# Side-chain changes in a minibinder against peptide-methionine (R)-S-oxide reductase

The starting design is a 63-residue minibinder that lays four strands and nearby loops against peptide-methionine (R)-S-oxide reductase from Actinomycetota. All structures and binding effects here come from computation rather than experiment.

Target sequence: MNTTTSGVYRCRACNADLFRSDAKFDSHCGWPSFYQPSDRDNVILREDRGLGTIRTEVLCGTCGSHLGHVFDDAPQTPTGDRYCINSVSLMLDGQD

Starting binder: QKYEALRIDEEEFLNMTGKKLESFESKSDDPSVLEAIIEKGDYLILGSYNPENGYSYNALKKL

A model of the two together, with the target as the first chain:
Amino acid sequence: MNTTTSGVYRCRACNADLFRSDAKFDSHCGWPSFYQPSDRDNVILREDRGLGTIRTEVLCGTCGSHLGHVFDDAPQTPTGDRYCINSVSLMLDGQD
Amino acid sequence: QKYEALRIDEEEFLNMTGKKLESFESKSDDPSVLEAIIEKGDYLILGSYNPENGYSYNALKKL
Repeated sequence: MNTTTSGVYRCRACNADLFRSDAKFDSHCGWPSFYQPSDRDNVILREDRGLGTIRTEVLCGTCGSHLGHVFDDAPQTPTGDRYCINSVSLMLDGQD
Repeated sequence: QKYEALRIDEEEFLNMTGKKLESFESKSDDPSVLEAIIEKGDYLILGSYNPENGYSYNALKKL
């Protein structure tokens, strides 16, 4: 990446501020991963019960758009969390 | 542009776009990931797949 400045990832549906680039880290999930949202109130977490698996769905706190899931399996990060967020649900605003 | 976001299923995605997600050129460089954004009328239709999260489809209706 050619920039060290922080970027803002916004909801594609409503432009709400959701994630910052300084919380982004490499993971193996194939989508952008963040260890926290810009503000905990900017997302809604919802239990997503599947057959044999319980996951936590992440929704935009403003408009309710489905963003992805959060896992507590990243102890190497400051929060221990891994928000695996669908890249098509986000827009990167190059400046804040 | 703001949208009203609605989760949809695969059948709705197919009905709205005319093709399965696999038939669109993926925006992702990762071969295990499918990502498509399709504009149809008043909608922006989002389709995605990865092995960890599975399929996810959304219709964003222009407000």

Binder strand 1 forms a backbone hydrogen bond from Y3 to target A13, strand 2 meets target S87 and V88, and strands 3 and 4 cover target R12 and W31. Below, target residues are labelled as such and all others are the binder's. Each variant is built on and compared with the working design, the best so far.

## 1. A5->S + V33->A + L46->K

With A5->S + V33->A + L46->K, predicted binding drops sharply. Beforehand, A5 rests on target S65, V33 on target G30, and L46 on target R12 and V88. The variant cannot be placed reliably, so its contacts are unknown. A lysine beside target R12 could be repelled, but the changes are not separated.

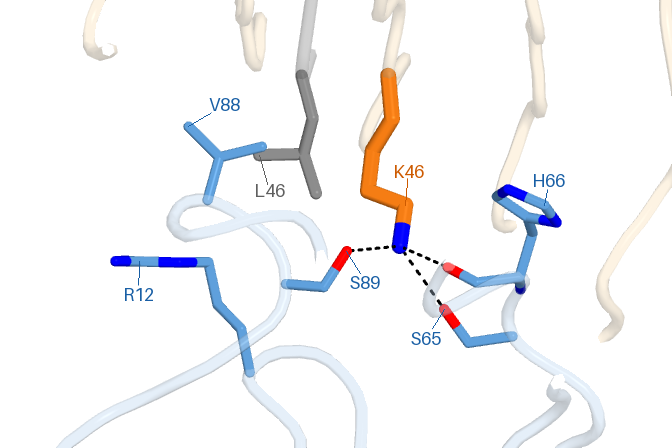
L46->K near target R12 and V88, with the old side chain gray, the new one orange and target residues blue. In every panel, a dashed line is a polar contact in that particular model; a bond that most other predictions lack is treated as absent in the text.

## 2. N53->M

N53->M tightens the binder's modelled hold. In strand 4, asparagine contacts target W31 and hydrogen-bonds to target H69. Methionine gives up that bond but lies against target W31, H69, F71 and C84, suggesting that this largely aromatic pocket suits a flexible, nonpolar chain. This becomes the working design.

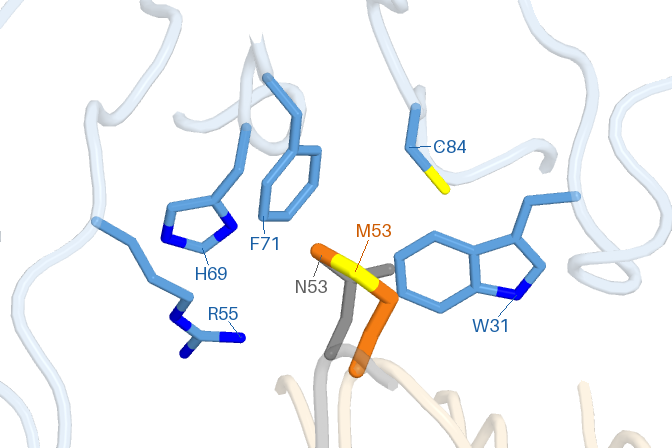
N53->M among target W31, H69, F71 and C84.

## 3. R7->S + A36->I + L46->M

Once R7->S + A36->I + L46->M is in place, the binder is predicted to bind more loosely. Loop residue R7 loses its salt bridge to target E57 and its contact with target H66, and serine offers nothing in return, a plausible cost. Position 36 still only grazes target V88, while M46 rests on it as leucine does.

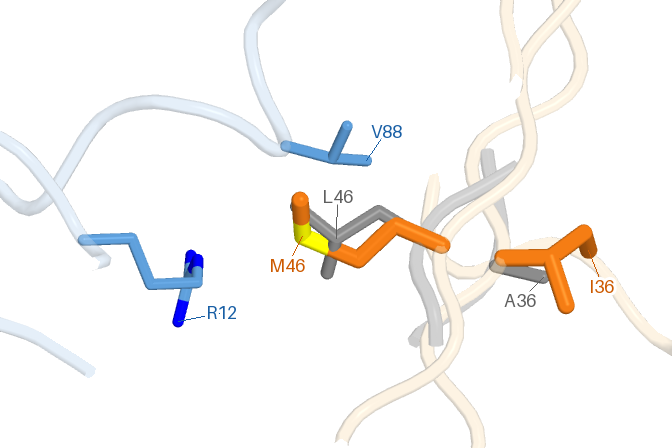
L46->M and A36->I with target R12 and V88.

## 4. E22->S + L34->S + M53->F

Under E22->S + L34->S + M53->F, computed binding goes down. Positions 22 and 34 have no lasting target contact in either form. F53 keeps target W31, F71 and C84 but loses target H69. The rigid ring may fit less well, although the serines could also affect the binder's fold.

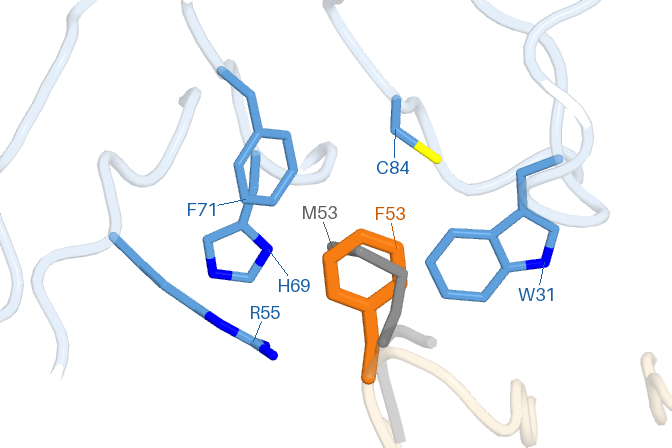
M53->F among target W31, H69, F71 and C84.

## 5. A5->P + S56->E

A5->P + S56->E leaves the predicted grip tighter. In strand 1, proline adds target C63 to alanine's contact with target S65. In strand 4, S56 hardly reaches the target, whereas the longer glutamate lies against target W31 and H66 and hydrogen-bonds to target H66 and N86. Either change could be responsible, and both are carried forward.

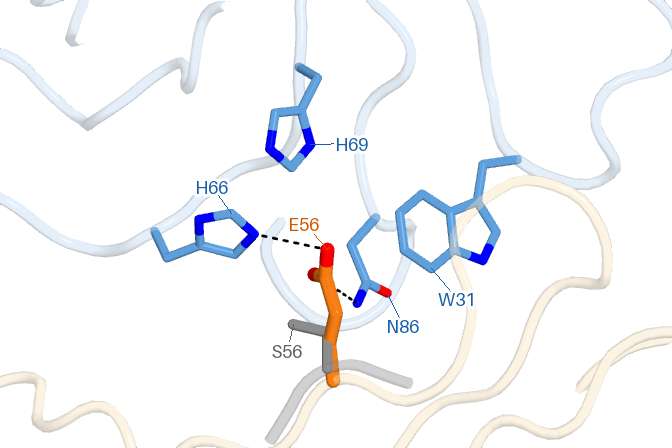
S56->E with target W31, H66 and N86.

## 6. E4->L

With E4->L in place, the binder is expected to bind about as before. Neither side chain at this strand 1 position engages the target steadily, which probably explains why removing the charge matters little. The working design keeps E4.

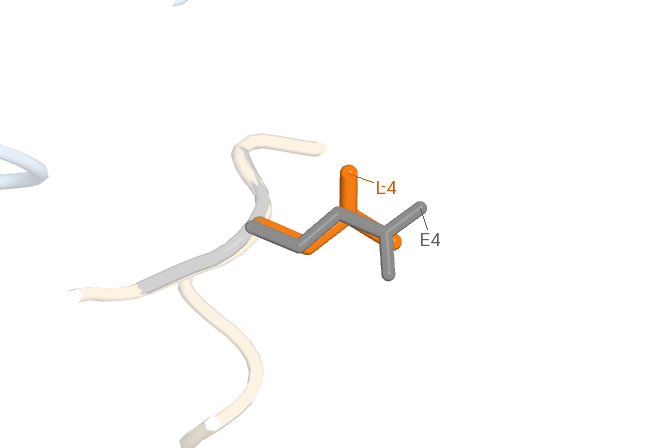
E4->L, with no target residue near enough to draw.

## 7. R7->N + K27->I + S32->Y

With R7->N + K27->I + S32->Y, predicted binding goes up. N7 trades arginine's salt bridge with target E57 for hydrogen bonds to the backbone of target G64 and H66, and N58 gains one to target S65. Loop positions 27 and 32 stay off the target. A short amide fitting this target loop is the likeliest explanation, though it is not tested alone. All three changes are kept.

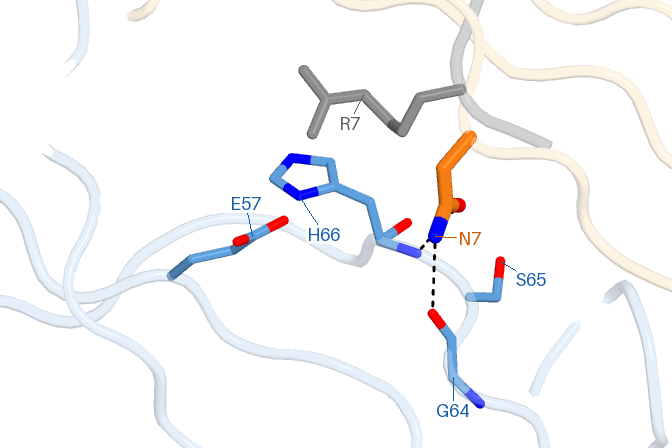
R7->N with target E57, G64, S65 and H66.

## 8. D30->N

D30->N loosens the modelled hold. This loop position only brushes target G30 in either form, yet the hydrogen bonds from N7 and N58 to the target G64–H66 loop disappear. The local contacts do not explain that loss.

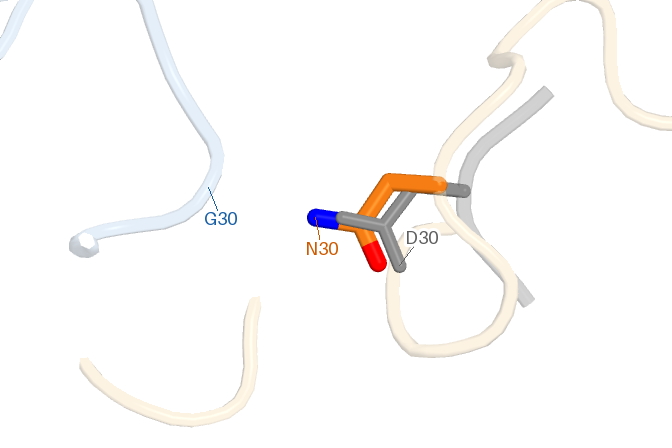
D30->N beside target G30.

## 9. I37->M + L44->I + E56->R

Once I37->M + L44->I + E56->R is introduced, the binder is predicted to bind far more loosely. M37 adds target R12 to its contact with target V88, while position 44 loses its faint touch on target R12. R56 keeps target H66 but lets go of target W31 and N86, and the N7 and N58 bonds vanish. A bulky positive residue may disturb this region, but its share is not isolated.

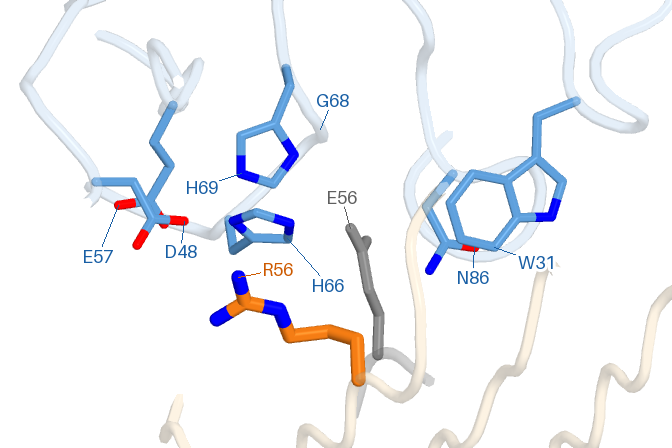
E56->R with target W31, H66 and N86.

## 10. N50->I + E56->Q

Under N50->I + E56->Q, computed binding falls. In strand 3, isoleucine lies against target C29, G30 and W31 but cannot make asparagine's hydrogen bond to the target C29 backbone. Q56 still bonds to target H66 but no longer to target N86, and V33 leaves target G30. The added nonpolar contact apparently does not offset these losses.

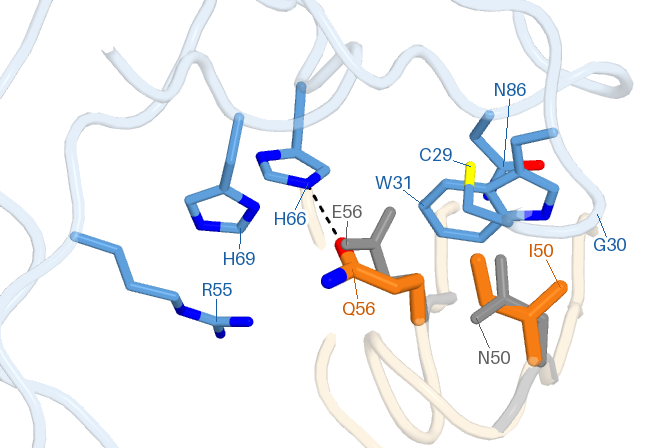
E56->Q and N50->I with target C29, W31, H66 and N86.

## 11. M53->N + E56->S

M53->N + E56->S leaves the predicted hold looser. Both positions return to their starting residues: N53 contacts only target W31, and S56 merely skims target W31, H66 and N86. Since N53->M helps on its own, emptying that pocket probably contributes.

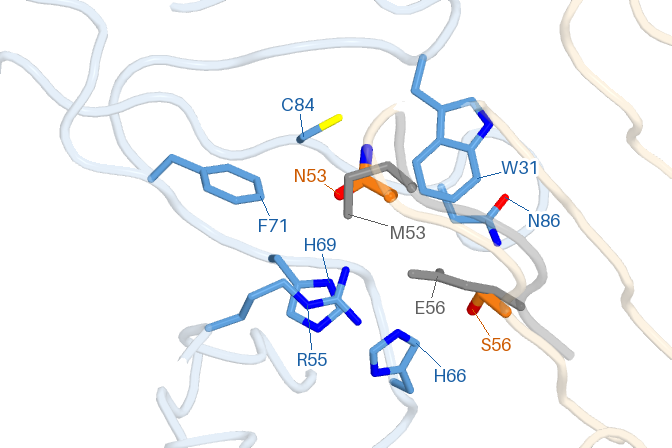
M53->N and E56->S with target W31, H66, H69, F71, C84 and N86.

## 12. E35->M

With E35->M in place, the binder is expected to bind much more weakly. In strand 2, glutamate hydrogen-bonds to target S87 and rests on target V88. Methionine touches both but makes no such bond. The change stands alone, so this site appears to need a polar partner as well as a chain of this length.

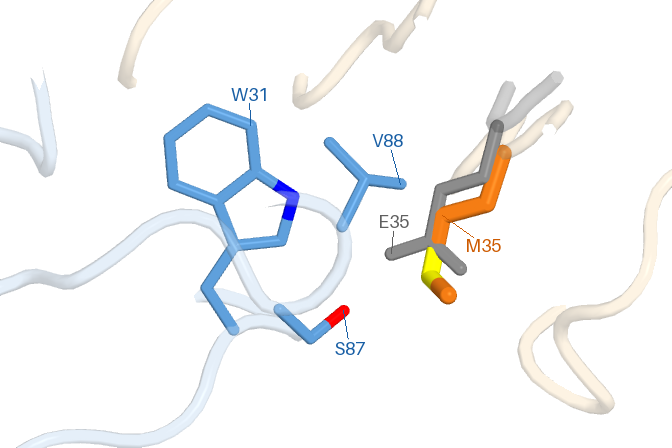
E35->M with target W31, S87 and V88.

## 13. K2->I + E4->L + V33->I

With K2->I + E4->L + V33->I, predicted binding rises. Near the N-terminus, K2 scarcely meets target A13 and C14, whereas isoleucine settles on target C14. L4 stays off the target, and I33 trades valine's contact with target G30 for light touches on target C29, G30 and W31. E4->L alone changes little, making nonpolar contact at position 2 a plausible source of the gain. All three enter the working design.

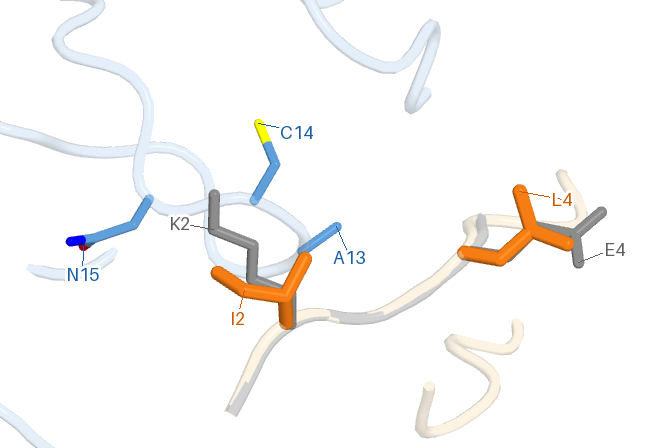
K2->I and E4->L with target A13, C14 and N15.

## 14. I2->M + L60->A

I2->M + L60->A leaves the modelled grip far looser. M2 still rests on target C14. In strand 4, however, L60 covers target R12 and A13, while alanine only grazes target A13. L44 picks up target R12, but P5 loses target A13 and N7 loses its bonds to the target backbone. Removing leucine's bulk is the more likely cause.

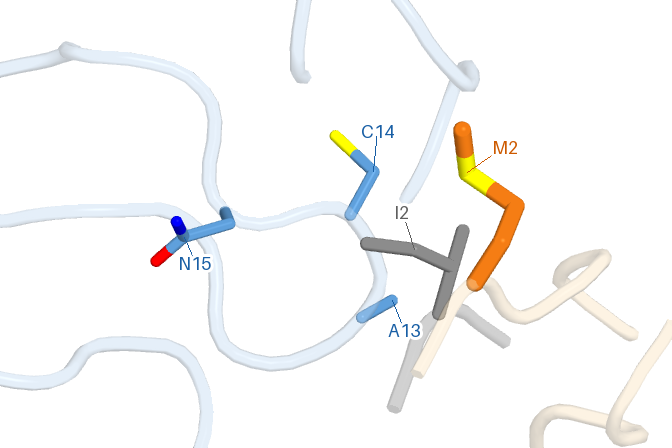
I2->M with target A13, C14 and N15.

## 15. P5->Y + E52->Q

Once P5->Y + E52->Q is made, the binder is predicted to bind far more loosely. Tyrosine keeps target S65 but shifts from target A13 and C63 to target H66, and N7's bonds are lost. Loop residue Q52 gives up the salt bridge with target R82, instead bonding to the target H28 backbone and touching target C29. S48 also leaves target W31. Both the large ring and the missing charge could contribute.

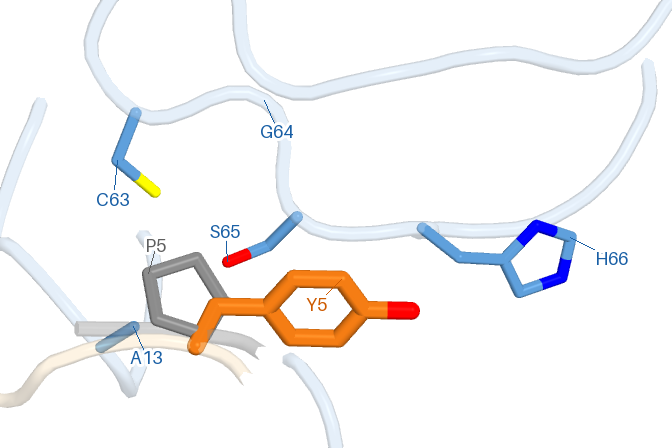
P5->Y with target A13, C63, S65 and H66.

## 16. D30->N + E56->A

Under D30->N + E56->A, computed binding stays about level. N30 just brushes target G30, and alanine loses glutamate's hydrogen bonds to target H66 and N86. The contacts do not explain this tolerance, especially as D30->N is unfavorable in an earlier background. E56 seems less essential than its bonds suggest, and the working design is unchanged.

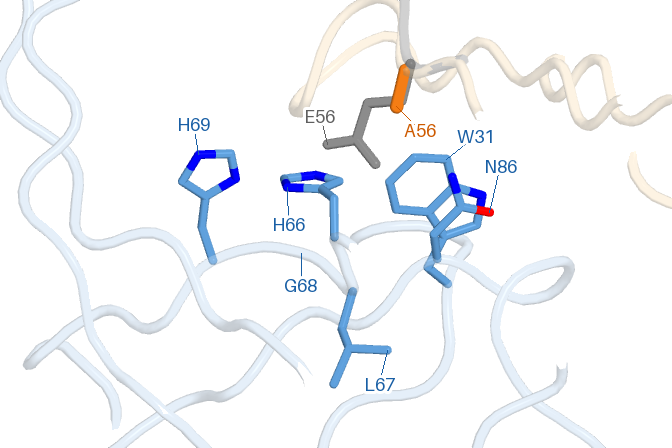
E56->A with target W31, H66 and N86.

## 17. P5->V

P5->V loosens the predicted hold. Valine retains target C63 and S65 but loses target A13. Proline's compact ring may fit this spot better, or its restricted backbone may help position strand 1.

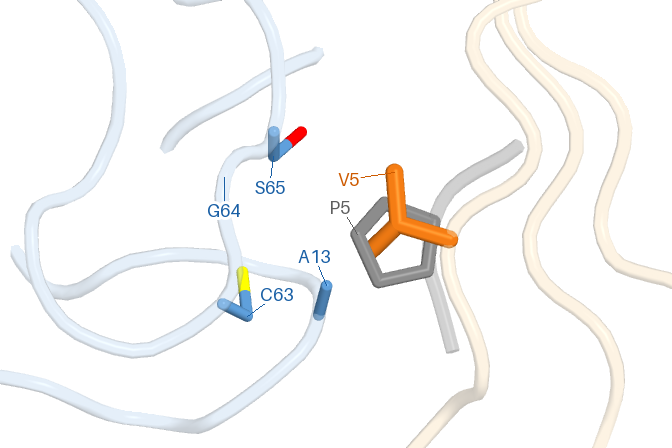
P5->V with target A13, C63 and S65.

## Final design and target preferences

The best design overall is variant 13, predicted to bind far better than the start, with a confidently modelled interface. It carries K2->I + E4->L + A5->P + R7->N + K27->I + S32->Y + V33->I + N53->M + S56->E.

Final binder: QIYLPLNIDEEEFLNMTGKKLESFESISDDPYILEAIIEKGDYLILGSYNPEMGYEYNALKKL

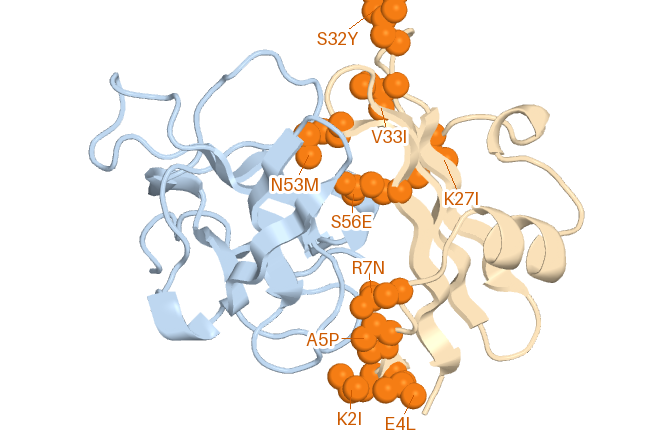
The final complex, with the target pale blue, the binder pale orange and side chains that differ from the start as orange spheres.

The clearest predicted preferences, each tested alone, are methionine at 53 for the pocket of target W31, H69, F71 and C84, a hydrogen-bonding glutamate at 35 for target S87, and proline at 5 against target A13, C63 and S65.

Less directly, the predictions favor nonpolar side chains at 2, 46 and 60 over target C14, V88 and R12, asparagines at 7 and 50 to meet the target backbone, and an acid at 52 opposite target R82. Glutamate at 56 bonds to target H66 and N86, though alanine is tolerated in one combination.

The predictions disfavor replacing E35 or N50 with nonpolar residues, shrinking L60, and placing positive charge at 46 or 56 or aromatic rings at 5 or 53. Apart from E35, these cautions rest on combined changes.